# Reading the interface between a minibinder and HI_0931

How does a helical binder cover a sheet that mixes greasy side chains with acids and exposed backbone? Burying the first is favorable, but burying the others costs energy unless they find polar partners. This site on HI_0931, an uncharacterized protein from Haemophilus influenzae, poses that problem across several strands and their flanking loops.

Target sequence: MKSHRTLYKSAVFLYLIFKGKRMLHLTLEDELFLGTPKQVGTHSTVFEHFAVMFEDDGETGYFYALDMRQNAQPIVDMLHVYNVDSTSNHHEARKLEICWDESGYVALLLINGYPHAVFDFARLVGYNSNKYPQPDLMSMWTREEITNKQAEQWLGVKTIR

Starting 80-residue minibinder: GIDESKLSPEAKRVLAILRELNALIVESIENVWSGRSAEKKFQEFDGKLMSLSSLVKLYRGYYSEFVRLVRELEEAAARQ

Structure prediction before any mutation:
Amino acid sequence: MKSHRTLYKSAVFLYLIFKGKRMLHLTLEDELFLGTPKQVGTHSTVFEHFAVMFEDDGETGYFYALDMRQNAQPIVDMLHVYNVDSTSNHHEARKLEICWDESGYVALLLINGYPHAVFDFARLVGYNSNKYPQPDLMSMWTREEITNKQAEQWLGVKTIR
Amino acid sequence: GIDESKLSPEAKRVLAILRELNALIVESIENVWSGRSAEKKFQEFDGKLMSLSSLVKLYRGYYSEFVRLVRELEEAAARQ
Repeated sequence: MKSHRTLYKSAVFLYLIFKGKRMLHLTLEDELFLGTPKQVGTHSTVFEHFAVMFEDDGETGYFYALDMRQNAQPIVDMLHVYNVDSTSNHHEARKLEICWDESGYVALLLINGYPHAVFDFARLVGYNSNKYPQPDLMSMWTREEITNKQAEQWLGVKTIR
Repeated sequence: GIDESKLSPEAKRVLAILRELNALIVESIENVWSGRSAEKKFQEFDGKLMSLSSLVKLYRGYYSEFVRLVRELEEAAARQ
């Protein structure tokens, strides 16, 4: 008889790998030319009242969190993504993706497969590279920086940055 | 839930600006959802074409001013 412990360890290891992998729902795929004006957005795959939008206003890239239940103002948070003047190769197409996790609470903005901005609507956390802009006066949202470890957890793979 | 009758004249003016900016922001969002043409990326405010980011930044600035004006009025009343 093959050792029950050996077979159990292998099954548990494979189970933990699959169990630890997050499933992302791709809700938008588009081309991005930095500094070319663009506005696109998608709703949560679980909660229709949660949504996100990406904007390039010609000078700066932004990511917005929306709660359509908000009576006065649906935009509940705003993240800086990039300054066009601090980038290069503006005529080069980049892949723009918006993903939602299985919970429907976490939305990710991916550029060439890497998360540049993330909203967690359950925890009210905005993630980007520089914590800009700080939340509004009276906002319940907080800021965290994206780390490579956090990006790996969201994508379910190791990333090379 | 704001009692507008108790606002200063300055606070009333700022509140009116906030309402106008909010309407433009909502219209910009609706244009994205409706799949309207890319030509609808900008809204007119105060004689200027404004991106969504510009409208949101203005809204946040006026909101901070509104909160300040309301707090100043409350502090003045508390000294009476």

All structures and binding effects here are computed predictions, not experimental findings. Each candidate is built from, and compared with, the best design so far, called the working design. Target residues are labelled as such; all others belong to the binder.

## L52M/R60N

Does L52M/R60N retain, exceed or fall short of the starting design's predicted binding?

Result: It falls far short. On helix 2, M52 keeps leucine's contacts with target E55, Y64 and I75 and adds target M53. N60, however, loses arginine's salt bridge to target D136 and hydrogen bond to the target Q134 backbone, and helix 1 sheds some packing. Either mutation could be responsible, and neither is kept.

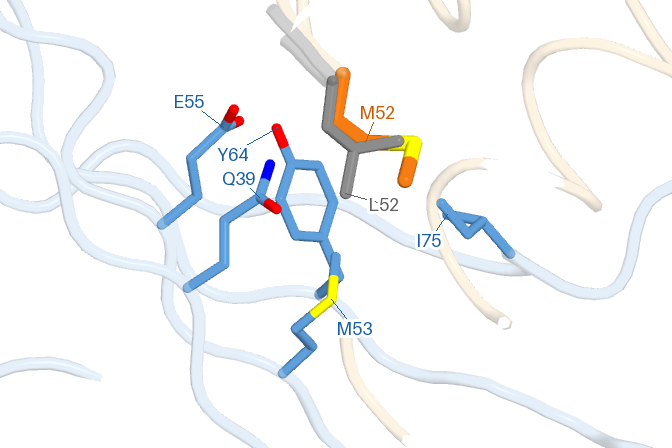
L52M beside target M53, E55, Y64 and I75, with the old side chain gray, the new one orange and target residues blue. Throughout, dashed lines are the polar contacts of just the one model drawn; the discussion ignores those that don't recur across predictions.

## S51W/R71L

What net effect on binding is predicted for S51W/R71L?

Result: A large loss, so the pair is dropped. Loop residue S51 only grazes target E55 and D57, as R71 does target L137 and M138. The mutant cannot be placed reliably. Tryptophan may be too bulky beside those acids, but its effect is not isolated.

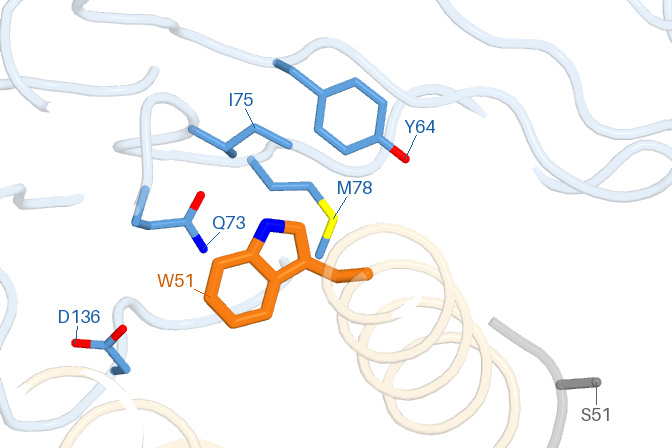
S51W with target Y64, Q73, I75, M78 and D136, the old binder overlaid on the new pose.

## K57P/R71W

Is K57P/R71W expected to weaken or strengthen binding?

Result: To weaken it greatly, and the start stands. K57 hydrogen-bonds to target Y62 and lies against target M78, while R71 is peripheral. The mutant has no dependable bound arrangement. Proline lacks a backbone NH and may disrupt helix 2, though tryptophan could also contribute.

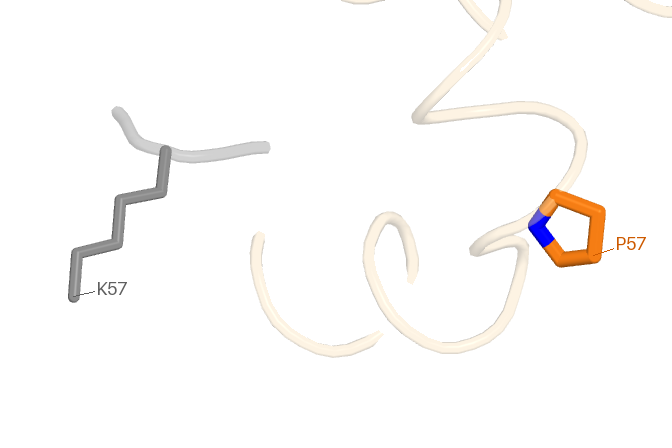
K57P, with the old binder overlaid on the new pose.

## M50L

True or false: M50L is predicted to outperform the working design?

Result: True, and M50L is carried forward. Neither side chain at this strand position makes lasting contact with the target, and W33 even loses its packing against target M53. The contacts do not explain the gain; leucine may suit the binder's own fold better.

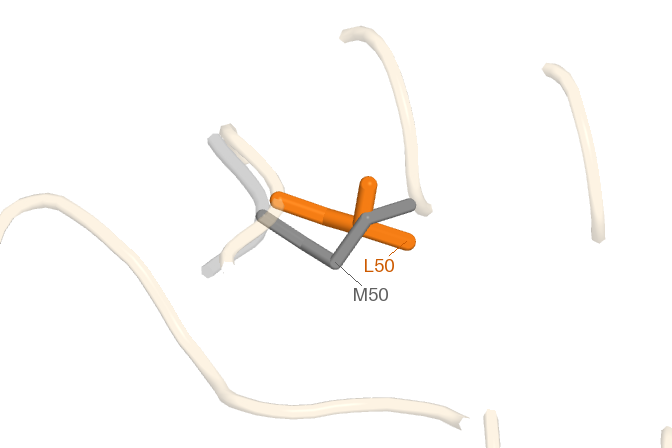
M50L in close-up.

## S51P/K57F

In modelled binding, is S51P/K57F an improvement or a regression?

Result: Neither; it performs on par and is not adopted. P51 rests against target D57. F57 gives up the hydrogen bond to target Y62, but still packs against target Y62 and M78 and reaches target P133. New packing may offset the lost polar contact.

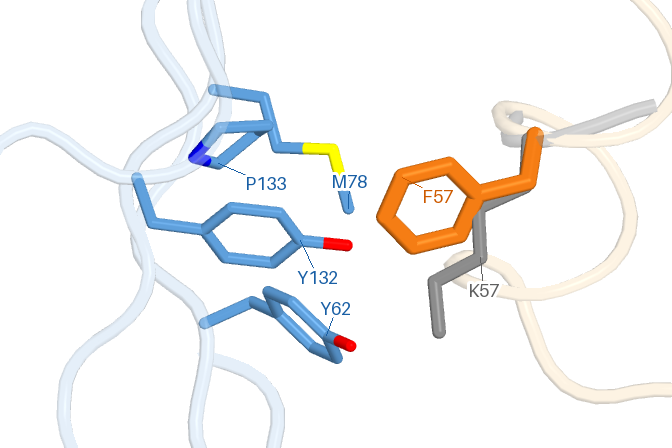
K57F among target Y62, M78, Y132 and P133.

## W33F/R60N

Does W33F/R60N retain, exceed or fall short of the working design's computed binding?

Result: It retains it, and the working design stays. On helix 1, F33 keeps tryptophan's partners and adds target M53, L66 and M68. N60 loses the salt bridge and merely brushes target D136. The effects may cancel, or both may be small.

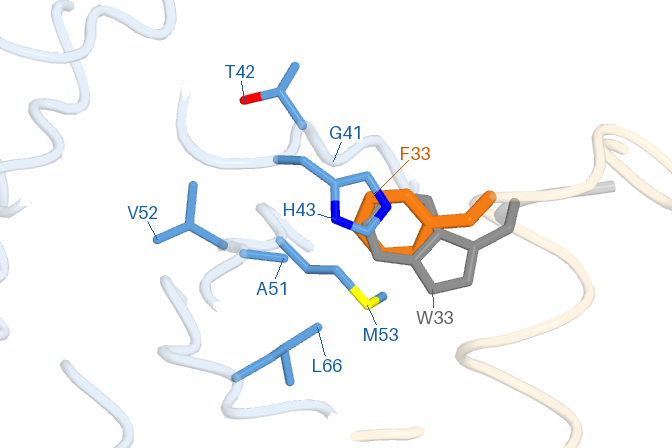
W33F against target G41, T42, H43, A51, M53 and L66.

## S51P

What is the predicted net effect of S51P alone?

Result: Essentially none, so serine stays. Proline turns a glancing contact with target D57 into packing, while small contacts elsewhere come and go. The loop seems to tolerate a rigid residue without profiting from it.

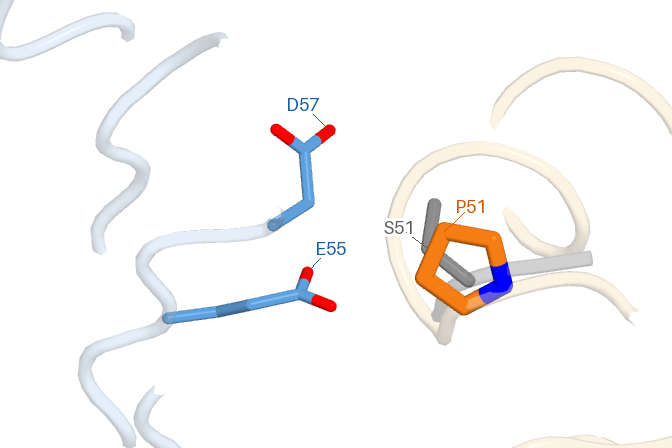
S51P beside target E55 and D57.

## V32L/S64H

Does V32L/S64H weaken or strengthen modelled binding?

Result: Neither; it holds steady, and the pair is set aside. L32 meets the same target Q39, V40 and M53 as valine. H64 leans on target L137, which serine hardly reaches, but I29 and K57 lose some packing. The extra bulk brings no evident advantage.

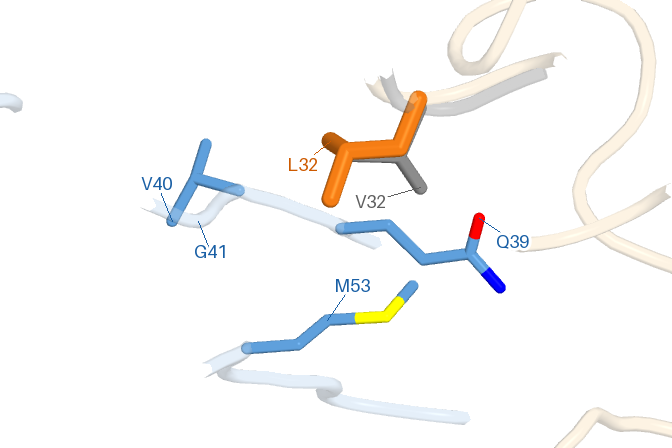
V32L beside target Q39, V40, G41 and M53.

## S53K

True or false: S53K is expected to bind better than the working design?

Result: False, it probably underperforms, and is not adopted. Near the start of helix 2, both residues make backbone hydrogen bonds to target E55 and Y64. Lysine replaces serine's hydrogen bond to target D57 with a salt bridge and also bonds to target T60. Meanwhile K57 loses packing against target Y62, and R60 its bond to target Q134. Attractive new contacts do not guarantee a net gain.

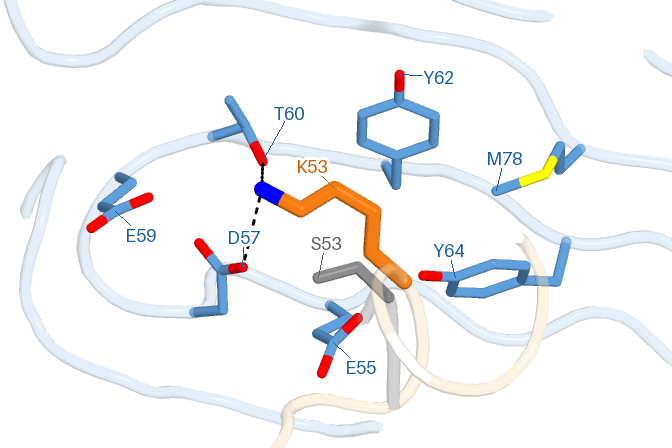
S53K among target E55, D57, T60, Y62 and Y64.

## K57F

Is K57F alone an improvement or a regression in predicted binding?

Result: A large regression, so lysine stays. K57 contacts target Y62 and M78, whereas the mutant finds no trustworthy pose. Lysine's polar tip may matter, yet this same mutation is tolerated alongside S51P. The contacts leave that difference unexplained.

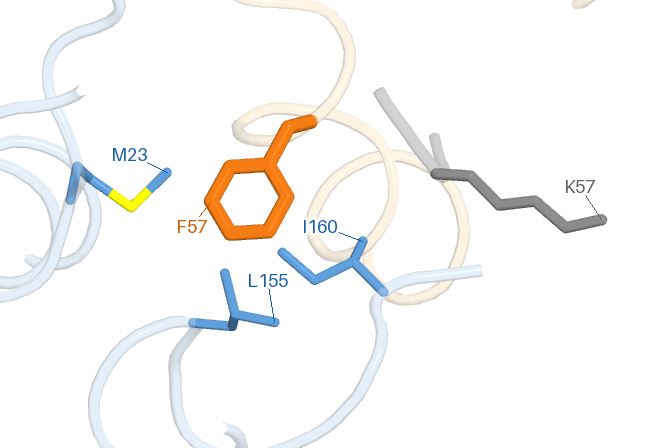
K57F with target M23, L155 and I160, the old binder overlaid on the new pose.

## R60L/S64M

Does R60L/S64M retain, exceed or fall short of the working design's modelled binding?

Result: It falls short and is discarded. Leucine cannot reproduce arginine's bonds to target D136 and Q134, and M64 finds no regular partner. I25 and V26 also lose packing along target Q73 to I75. Similar loosening accompanies L52M/R60N, so the cost may extend beyond the missing charge.

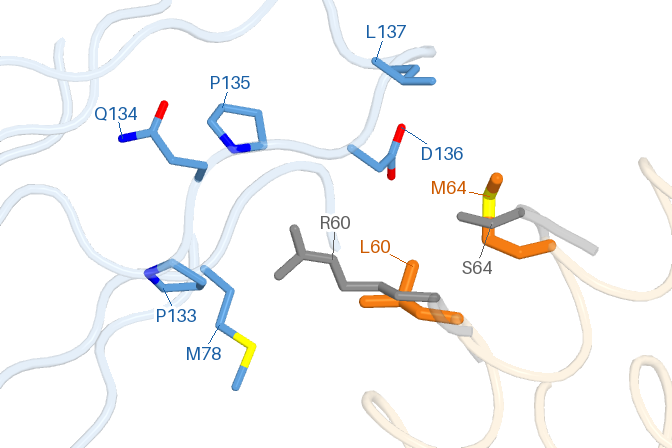
R60L/S64M near target M78, Q134, D136 and L137.

## S37A/S53K

What net effect on binding is computed for S37A/S53K?

Result: A net gain, and both mutations join the working design. Loop residue A37 surrenders serine's hydrogen bond to the target Q39 backbone, while S28 gains a bond to that target residue. K53 again engages target D57 and T60. Since S53K alone is probably unfavorable, S37A makes the difference in this background, perhaps by letting the loop resettle. Its effect without K53 is unknown.

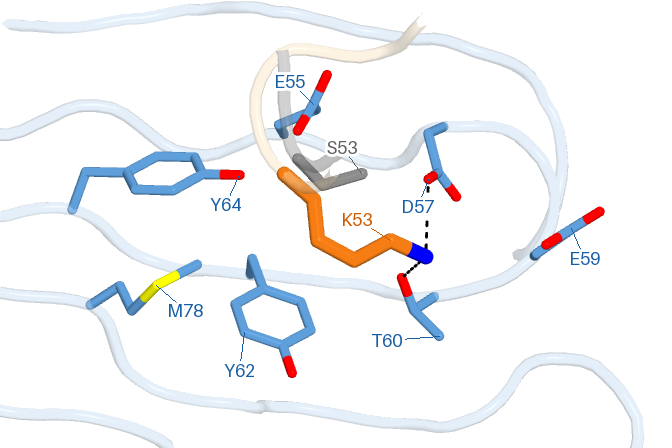
S53K with target E55, D57, E59, T60, Y62 and Y64.

## Y59F/R71V

Is Y59F/R71V predicted to weaken or strengthen binding?

Result: Neither, and the working design is unchanged. F59 lies against target Q73 just as tyrosine does, suggesting that the hydroxyl is dispensable. Position 71, farther along helix 2, has no persistent target contact with either side chain.

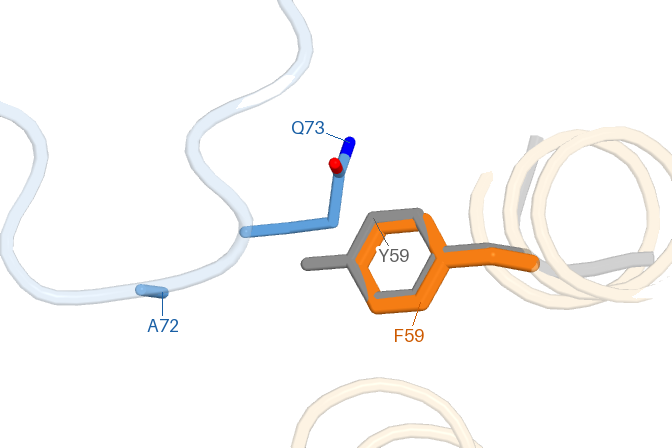
Y59F beside target A72 and Q73.

## K41L/Y63K

True or false: K41L/Y63K would outperform the working design in computed binding?

Result: False, the two tie, and the pair is not taken up. Loop residue L41 preserves lysine's contacts with target P37, K38 and Q39, so charge seems unnecessary there. On helix 2, K63 trades tyrosine's packing against target M138 for a salt bridge to target D136. S28 loses its bond to target Q39.

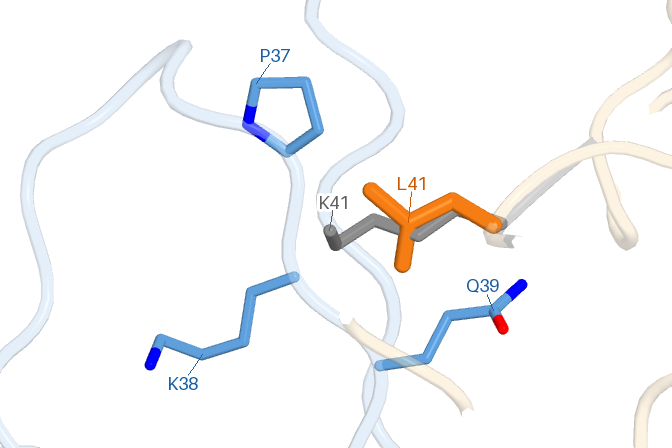
K41L along target P37, K38 and Q39.

## S51P alongside A37 and K53

In this newer background, is S51P an improvement or a regression in expected binding?

Result: Neither; it is again on par, and serine remains. S51 now hydrogen-bonds to target D57. Proline keeps only the packing there, while R60 gains a salt bridge to target D77, possibly compensating.

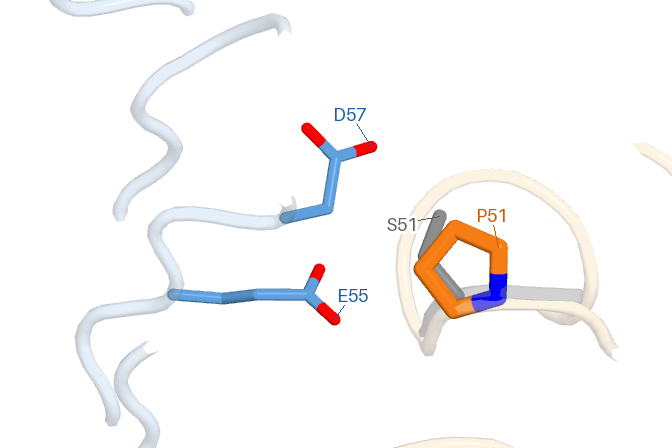
S51P next to target E55 and D57.

## W33F

Does W33F alone retain, exceed or fall short of the working design's predicted binding?

Result: It retains it, and tryptophan stays. Both rings cover target G41, T42, H43 and A51, with phenylalanine also reaching target M53 and M68. This patch apparently accepts either flat aromatic face.

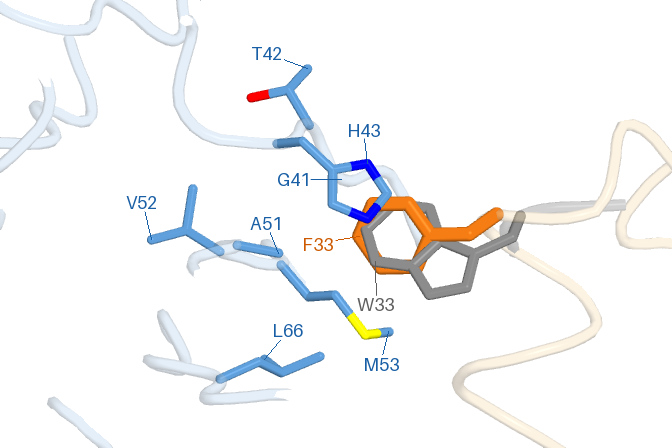
W33F over target G41, T42, H43, A51 and M53.

## Y63K/S64A

What is the modelled net effect of Y63K/S64A on binding?

Result: A slight gain, and both mutations are kept. K63 again exchanges packing against target M138 for a salt bridge to target D136. A64 just reaches target L137, and V67 gains packing there. Because K41L/Y63K forms the same bridge and only ties, alanine's preference for helices may contribute, but neither mutation is tested alone.

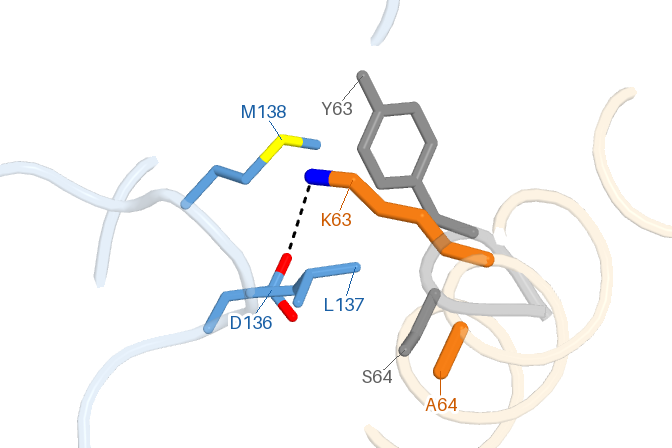
Y63K/S64A beside target D136, L137 and M138.

## S37A/M50L/S53K/Y63K/S64A: what the target asks of a binder

The best design carries these five mutations and is predicted to bind far better than the start, with a confidently modelled interface.

Final sequence: GIDESKLSPEAKRVLAILRELNALIVESIENVWSGRAAEKKFQEFDGKLLSLKSLVKLYRGYKAEFVRLVRELEEAAARQ

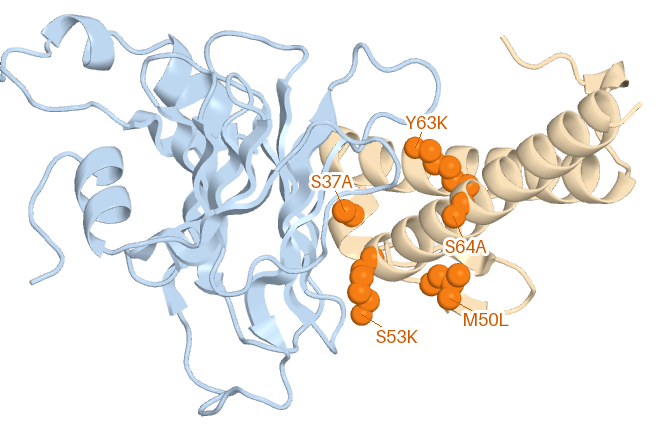
The final complex, with the target pale blue, the binder pale orange and side chains that differ from the start as orange spheres.

The predictions favor a nonpolar face on helix 1. I25, V26, I29 and V32, joined by L52 from helix 2, cover the patch around target M53, L66, P74 and I75. Tryptophan or phenylalanine at 33 lies over target G41 to H43.

Around that patch they favor polar partners. N22 bonds to the target A72 backbone, S28 to target Q39, and the backbone at 52 and 53 to target E55. Helix 2 answers the acids with positive charge: K53 meets target D57, though it is favored only together with A37, while R60 and K63 meet target D136. Lysine is the safest choice at 57, beside target Y62 and M78. Leucine is preferred at 50, away from direct contact, and alanine at 64 goes well with K63.

The predictions argue against phenylalanine alone at 57, and against the combinations that put proline at 57, tryptophan at 51, or replace R60 while loosening helix 1. Extra bulk at 32 and 64 offers no computed benefit, and a mutation's value can depend on what accompanies it.